# Editing an antibody Fv against a putative Campylobacter acetyltransferase

The target is a putative acetyltransferase from Campylobacter: MFKIKELEEKDLSTLVAMLKELAEYENMLDEFKCDESILKKSLLKEKYAQALILEYDNKPIGYVIYFFNFSSFWGRGGIYLEDLYIRKEFRKRGFAKEVFKYLARICKEKDLKRIEWVCLRDNDLGINFYEKLGAKDMSVKWLTYRLDGENLEALL

The starting Fv, with heavy (HC) and light (LC) chains each numbered sequentially: VH: QVQLQQSGPRLVRPSQTLSLTCAISGDSNPDDVYSWSWIRQSPSRGLEWLGRTLYTSSWRNDYAVSVKSRITVNPDTSRNQFTLQLNSVTPEDTALYYCARRVSTDDKAYFDYWGQGTLVTVSS VL: QSALTQPASVSGSPGQSITISCTGTSSVAGFMHRVTWYQQHPDKAPKVLLYYVNKRPSGVSSRFSGSKSGNTASLTISGLQAEDQADYHCSSFALEELYVFGGGTKLTVL

Modelled complex:
Amino acid sequence: MFKIKELEEKDLSTLVAMLKELAEYENMLDEFKCDESILKKSLLKEKYAQALILEYDNKPIGYVIYFFNFSSFWGRGGIYLEDLYIRKEFRKRGFAKEVFKYLARICKEKDLKRIEWVCLRDNDLGINFYEKLGAKDMSVKWLTYRLDGENLEALL
Amino acid sequence: QVQLQQSGPRLVRPSQTLSLTCAISGDSNPDDVYSWSWIRQSPSRGLEWLGRTLYTSSWRNDYAVSVKSRITVNPDTSRNQFTLQLNSVTPEDTALYYCARRVSTDDKAYFDYWGQGTLVTVSS
Amino acid sequence: QSALTQPASVSGSPGQSITISCTGTSSVAGFMHRVTWYQQHPDKAPKVLLYYVNKRPSGVSSRFSGSKSGNTASLTISGLQAEDQADYHCSSFALEELYVFGGGTKLTVL
């Protein structure tokens, strides 16, 4: 029985474990910097993003991290989907689509007008899934810029 | 099991269009995502990915920067094949040309099946 | 210029272990965790050996292993055999290209 619930403090260790699973699978564990205290501050105290725990038969099987963003031309908010992770044995059961339906319900309740995310350009499985949902690749029109590290610090 | 069978001319004159066809046969897992690429090989540049086509809700194409202005990859679902067109060729386009399938699953992605290769010489 | 740099050749004797390196430039930075290795015998198309640095497709010998440190991925072949004499290509995703290949490494078994 698939269920989506909001992150509570008791779920932080489980969330860290699943974040580590993803980092290990991607061979990026040496770049992994999260721990429970960082996530407690960021997600529960400061609320820079929202987190969901995905469960099957009351056991954790994945997570979602998202945050609200804004369109100045529409004067309306939206959702930015940072992470959607499902443990391997629970994939291809329609659960990712159920997550998008859940996010769409949040959008209706809060009068938000879009859900946005990025994926790697070689992620053909993800691209196929997203475009079947009706999502559009916006990268033809919009460049994505990031300022971080020493270049961000140089502005201080 | 999948097989990719290539056809097309082996000699092309400079400034003309190189055209190759890749015919696909065999059974594929319907749960996986596949894309269809052209890759060439020369002694001076090694393996060089040129472009691909992928079907989602429509066909999307991606091309290497070095050939983007000259290349087209076209699917032909009625004949279960895809083609390469490379315009305005020069002797630098002389290479062994492969078509290749790339499989993408939740667990893996790589070029799993390749055609037999077609050596194309661009010469006057 | 190639975004992935491999040595042009390596050699080893039967039974030895050898390592082939694949070093990424800035255009592949951040994508070395996606390195794939292909083996190519003469007059044959490439065949995948490893993907995502160290994952082995079904049917590939455990003598082939992979690792990554920083911007360098490595293919290690242990217990070298005569049939391992081939060309070896690394491949990855890059900023401006979907797929890039290294220049290839010719392995000679002495």

All structures and binding effects here come from computed models, not measurements.

## HC V33->I / HC S57->Y

The HC V33->I / HC S57->Y variant's predicted grip is looser than that of the starting Fv, which remains the parent sequence. HC V33 in CDR-H1 rests against target D124, L125 and N128, while HC S57 in CDR-H2 only grazes target E131. Both replacements are larger, so crowding against this helix is plausible, but the modelled complex is too uncertain to confirm it.

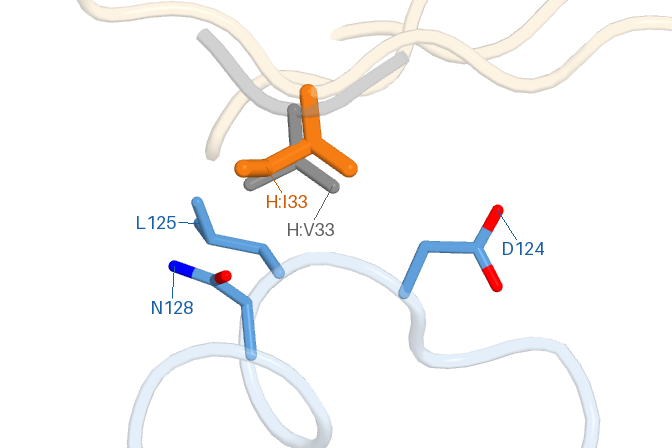
HC V33->I beside target D124, L125 and N128, with the old side chain gray, the new one orange and target residues blue. The close-ups each come from a single predicted structure, whose polar contacts are dashed; the text counts only contacts that most of the models share.

## HC S35->K / HC Y55->F

In the computational screen, HC S35->K / HC Y55->F is predicted to weaken binding sharply. HC S35 hydrogen-bonds to target D124, whereas HC Y55 hardly reaches target N128. The variant cannot be placed reliably. Lysine complements aspartate in charge, but its long side chain may not fit where serine does.

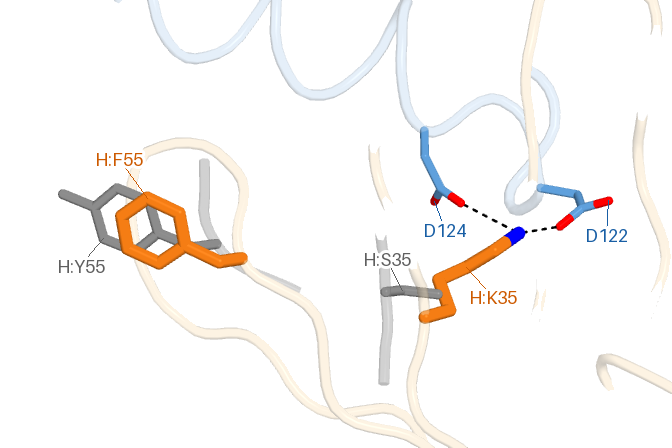
HC S35->K / HC Y55->F with target D122 and D124.

## HC D32->T / HC R52->Y

With HC D32->T / HC R52->Y, predicted binding deteriorates greatly versus the parent sequence. HC D32 forms a salt bridge with target K92, and HC R52 forms one with target D124. Neutral replacements cannot keep those charge pairs, a likely cost, though there is no dependable structure to check.

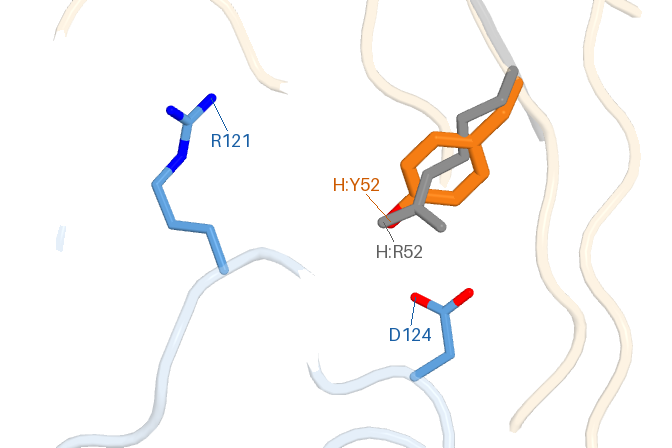
HC R52->Y with target R121 and D124.

## LC L95->K / LC Y99->F

The LC L95->K / LC Y99->F variant's modelled grip is tighter than before, and both CDR-L3 edits join the parent sequence. LC L95 has no stable contact, but LC K95 makes a backbone hydrogen bond to target R121. LC 99, now without its hydroxyl, goes from packing against target D122 to just brushing it.

Meanwhile, HC R102 gains salt bridges with target D122 and D124 and a hydrogen bond to the D122 backbone. Bringing arginine onto this acidic patch may outweigh the packing lost between LC H33 and target M28, and between LC L98 and target D122.

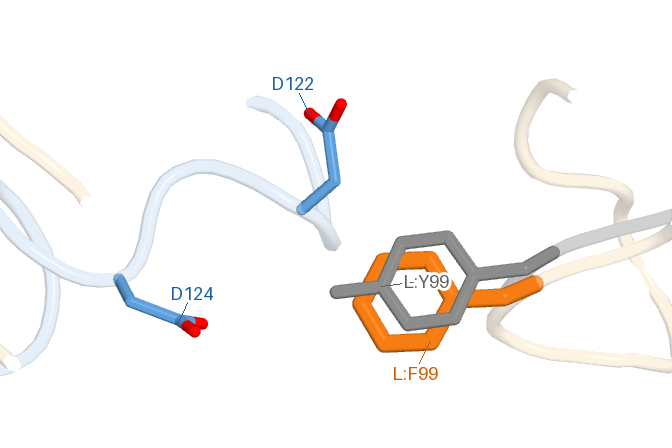
LC Y99->F with target D122 and D124.

## HC D32->S / HC S104->V

HC D32->S / HC S104->V is predicted to weaken binding severely. Serine lacks the charge that pairs HC D32 with target K92. In CDR-H3, HC S104 lies against target D124 and L125 and hydrogen-bonds to the L125 backbone; valine adds bulk there and has no hydroxyl. Either edit could hurt, and the variant's contacts are too uncertain to say which.

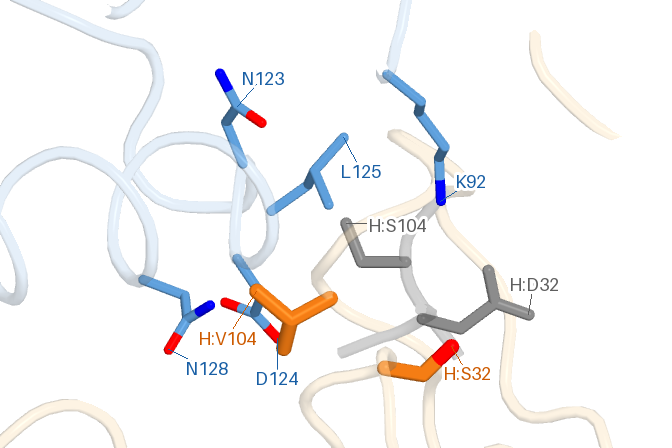
HC S104->V / HC D32->S laid onto the parent sequence's pose, with target K92, N123, D124, L125 and N128.

## HC D31->Y / HC V33->S

With HC D31->Y / HC V33->S, computed binding falls far below that of the parent sequence. HC D31 only skims target K92 and L125, while HC V33 covers target D124, L125 and N128. No trustworthy binding geometry emerges. Serine presumably gives up nonpolar packing, and tyrosine puts a bulky ring in place of an acid near a lysine.

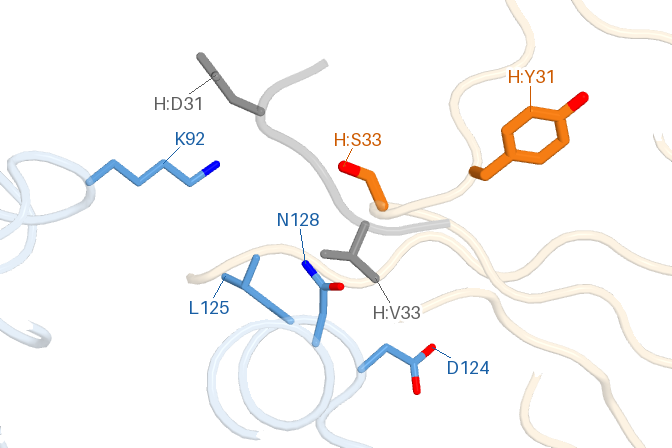
HC V33->S / HC D31->Y with target K92, D124, L125 and N128.

## HC S57->I / LC F93->L

The HC S57->I / LC F93->L variant is expected to grip more tightly, and it becomes the parent sequence. HC 57 trades a glancing contact with target E131 for packing against target K132, whose long aliphatic stem can suit isoleucine. In CDR-L3, LC F93 contacts target L120 and D122, and leucine keeps only D122. However, LC F31 now meets target L120 and LC L98 regains target D122, suggesting that the smaller residue lets its neighbors settle in.

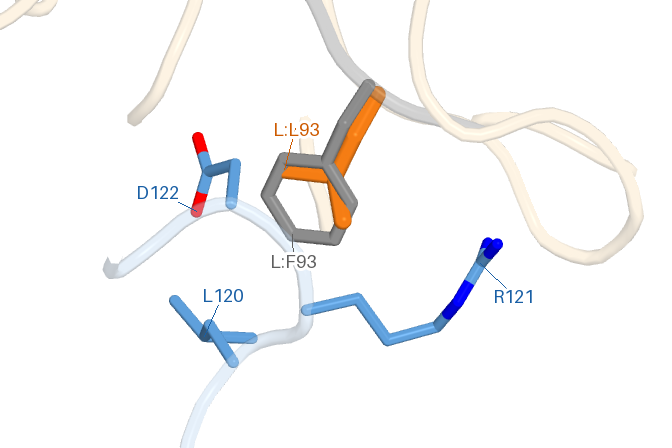
LC F93->L with target L120, R121 and D122.

## LC H33->N / LC V53->L

In the screen, LC H33->N / LC V53->L is predicted to strengthen binding, so both edits carry forward. In CDR-L1, LC H33 simply leans on target M28. Asparagine keeps that contact, hydrogen-bonds to the backbone of target E26, and adds packing and a backbone hydrogen bond with target N27. In CDR-L2, the longer LC L53 sits against target N27, which valine scarcely reaches.

LC R34 also switches its salt bridge from target D122 to E26, and LC K68 lets go of target N27. A closer fit around target E26 to M28 probably explains the net gain.

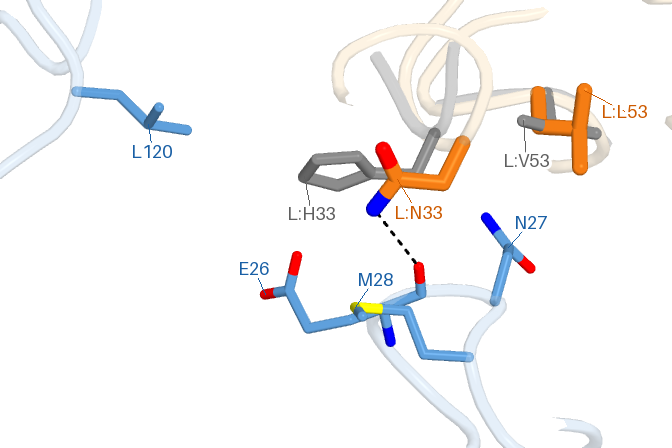
LC H33->N / LC V53->L with target E26, N27, M28 and L120.

## HC V33->T / HC R52->S

With HC V33->T / HC R52->S, predicted binding deteriorates steeply. Threonine, shaped like valine but more polar, keeps target D124 and L125 while losing N128. Serine at HC 52 gives up the salt bridge to target D124 and finds no lasting partner. Other contacts go too: HC D106 with target K88, LC L93 with target L120, and LC K55's hydrogen bond to target Y25. The disturbance thus appears to spread across both chains.

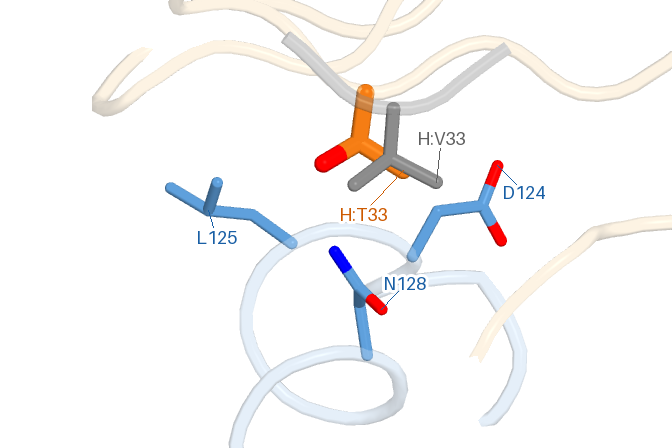
HC V33->T with target D124, L125 and N128.

## LC N54->S / LC A94->Q

The LC N54->S / LC A94->Q variant's predicted grip is looser than the parent sequence's. LC N54 hydrogen-bonds to target N27, which the shorter serine only grazes. LC A94's backbone hydrogen bond to target R121 also disappears, perhaps because glutamine shifts the loop, as neighboring LC L93 loses R121 too. HC R102 gains packing with target D122, but HC D106 loses its bridge to target K88.

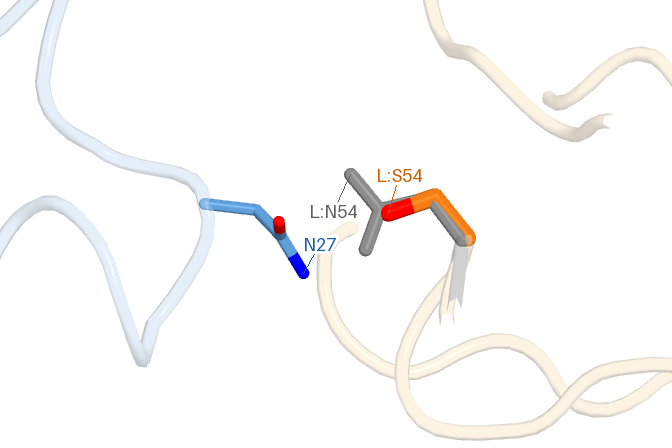
LC N54->S with target N27.

## LC L53->H / LC L93->Y

LC L53->H / LC L93->Y is computed to weaken binding greatly. Histidine still lies against target N27. LC L93 spans target L120, R121 and D122 in the current parent sequence, and tyrosine loses L120. LC R34 regains its bridge to target D122, but CDR-H3 rearranges: HC D106 loses its bonds to target K88 and R91 and takes over HC D107's backbone hydrogen bond to target Y25. The rigid rings may change how the Fv sits.

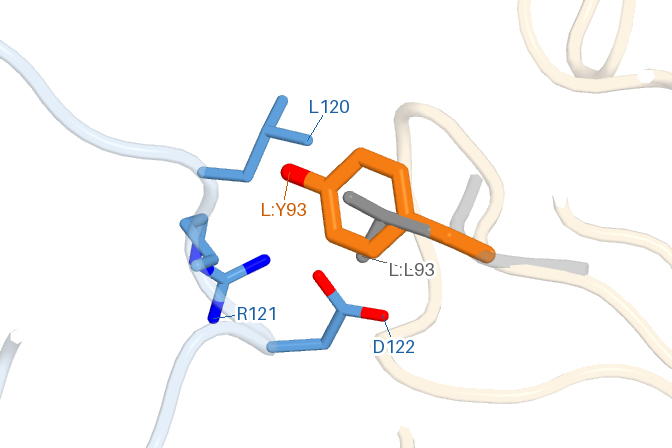
LC L93->Y with target L120, R121 and D122.

## HC D106->E / LC L53->R

With HC D106->E / LC L53->R, modelled binding declines. Glutamate keeps the charge and touches target R91, K92 and L125, but loses aspartate's salt bridge to K88 and backbone hydrogen bond to R91, which suggests that length matters here. LC R53 adds a hydrogen bond to target N27, yet LC N33 loses its own to that residue, as does LC K55 to target Y25.

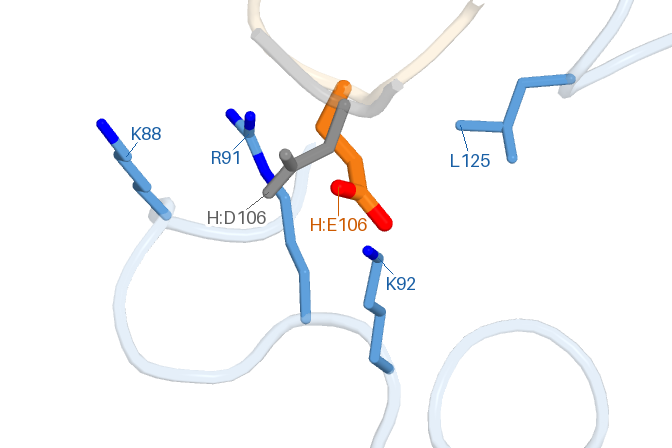
HC D106->E with target K88, R91, K92 and L125.

## HC I57->L / LC L98->V

The HC I57->L / LC L98->V variant's computed grip is looser than before. Leucine at HC 57 meets target K132 as isoleucine does. LC L98 covers target R121 and D122, whereas valine, a carbon shorter, reaches only D122. That lost packing is the visible candidate, although the pair leaves the cause open.

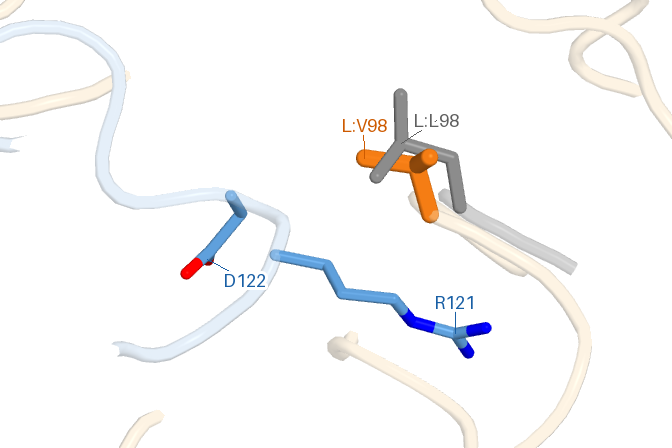
LC L98->V with target R121 and D122.

## LC L53->V / LC K95->D

In the screen, LC L53->V / LC K95->D is predicted to weaken binding. The restored valine contacts target N27 and LC K68 returns to it, but LC N33 loses its backbone hydrogen bond there. Aspartate at LC 95 might seem a natural partner for target R121, yet it loses lysine's backbone hydrogen bond and forms no salt bridge. HC R102 gains packing with target D122 but loses its bridge to D124, and HC D106 loses target K88.

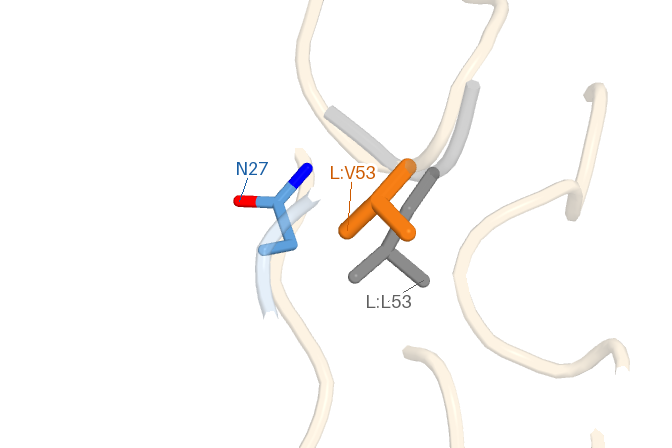
LC L53->V with target N27.

## HC V33->Y / HC Y55->R

With HC V33->Y / HC Y55->R, expected binding deteriorates versus the parent sequence. Tyrosine at HC 33 retains target D124, L125 and N128, and HC 55 stays at the fringe of target N128. However, HC S104 stops packing against target D124 and L125, so the large ring may be displacing a neighbor from their shared surface.

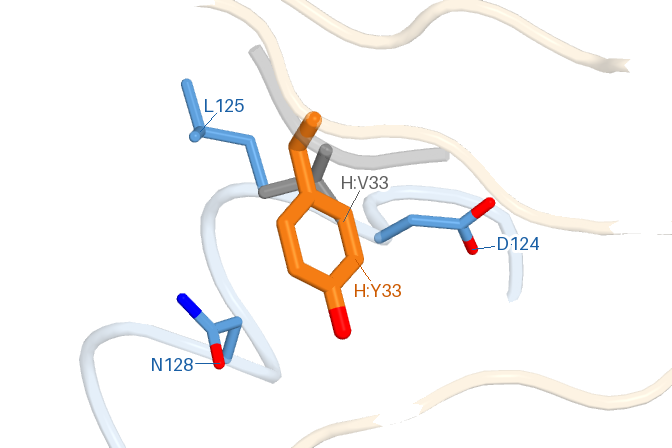
HC V33->Y with target D124, L125 and N128.

## HC I57->K / LC K55->R

The HC I57->K / LC K55->R variant's predicted grip is about the same as before, so the parent sequence stays. HC K57 leaves the like-charged target K132 and only brushes E131 and G134. LC R55 keeps the hydrogen bond to the target Y25 backbone, though it and LC Y52 no longer pack there. HC D106 moves its backbone hydrogen bond from target R91 to Y25, replacing HC D107. The contacts don't explain why these losses cost so little.

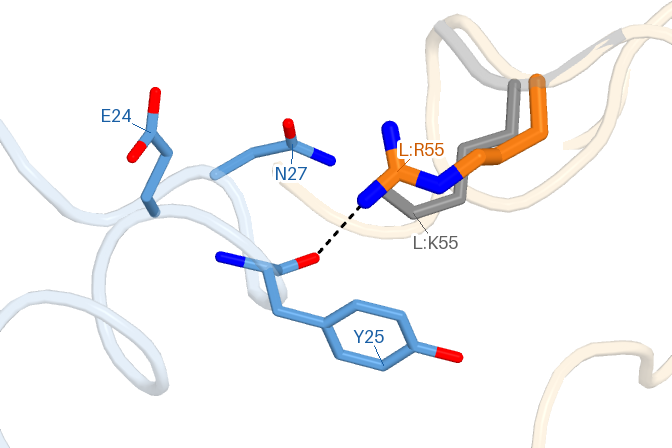
LC K55->R with target E24, Y25 and N27.

## What this target wants from a binder

The best design carries HC S57->I / LC H33->N / LC V53->L / LC F93->L / LC L95->K / LC Y99->F and is predicted to bind far better than the start: VH: QVQLQQSGPRLVRPSQTLSLTCAISGDSNPDDVYSWSWIRQSPSRGLEWLGRTLYTISWRNDYAVSVKSRITVNPDTSRNQFTLQLNSVTPEDTALYYCARRVSTDDKAYFDYWGQGTLVTVSS VL: QSALTQPASVSGSPGQSITISCTGTSSVAGFMNRVTWYQQHPDKAPKVLLYYLNKRPSGVSSRFSGSKSGNTASLTISGLQAEDQADYHCSSLAKEELFVFGGGTKLTVL

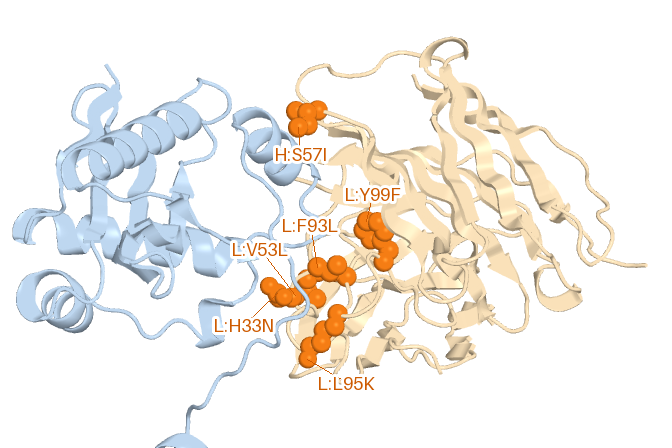
The final complex, with the target pale blue, the binder pale orange and side chains that differ from the start as orange spheres.

Because the edits come in pairs, preferences at single positions are inferences. The predictions favor matched charges: arginine at HC 52 and HC 102 for the target's D122/D124 patch, and aspartate at HC 32 and HC 106 for target K92 and K88. HC R60, never edited, pairs with target E131 and D137. Against target D124 and L125, they favor the compact HC V33, HC S35 and HC S104.

Around target E26 to M28, the favored set is hydrogen-bonding asparagines at LC 33 and LC 54, with leucine at LC 53. The target's L120 to D122 loop suits leucines at LC 93 and LC 98, phenylalanine at LC 99, and backbone hydrogen bonds from LC A94 and LC K95. Isoleucine at HC 57 adds packing, though that position looks more tolerant.

The predictions argue against neutralizing HC D32 or HC R52, replacing HC V33, enlarging HC S35 or HC S104, lengthening HC D106, shortening LC L98, or placing an aromatic ring at LC 93.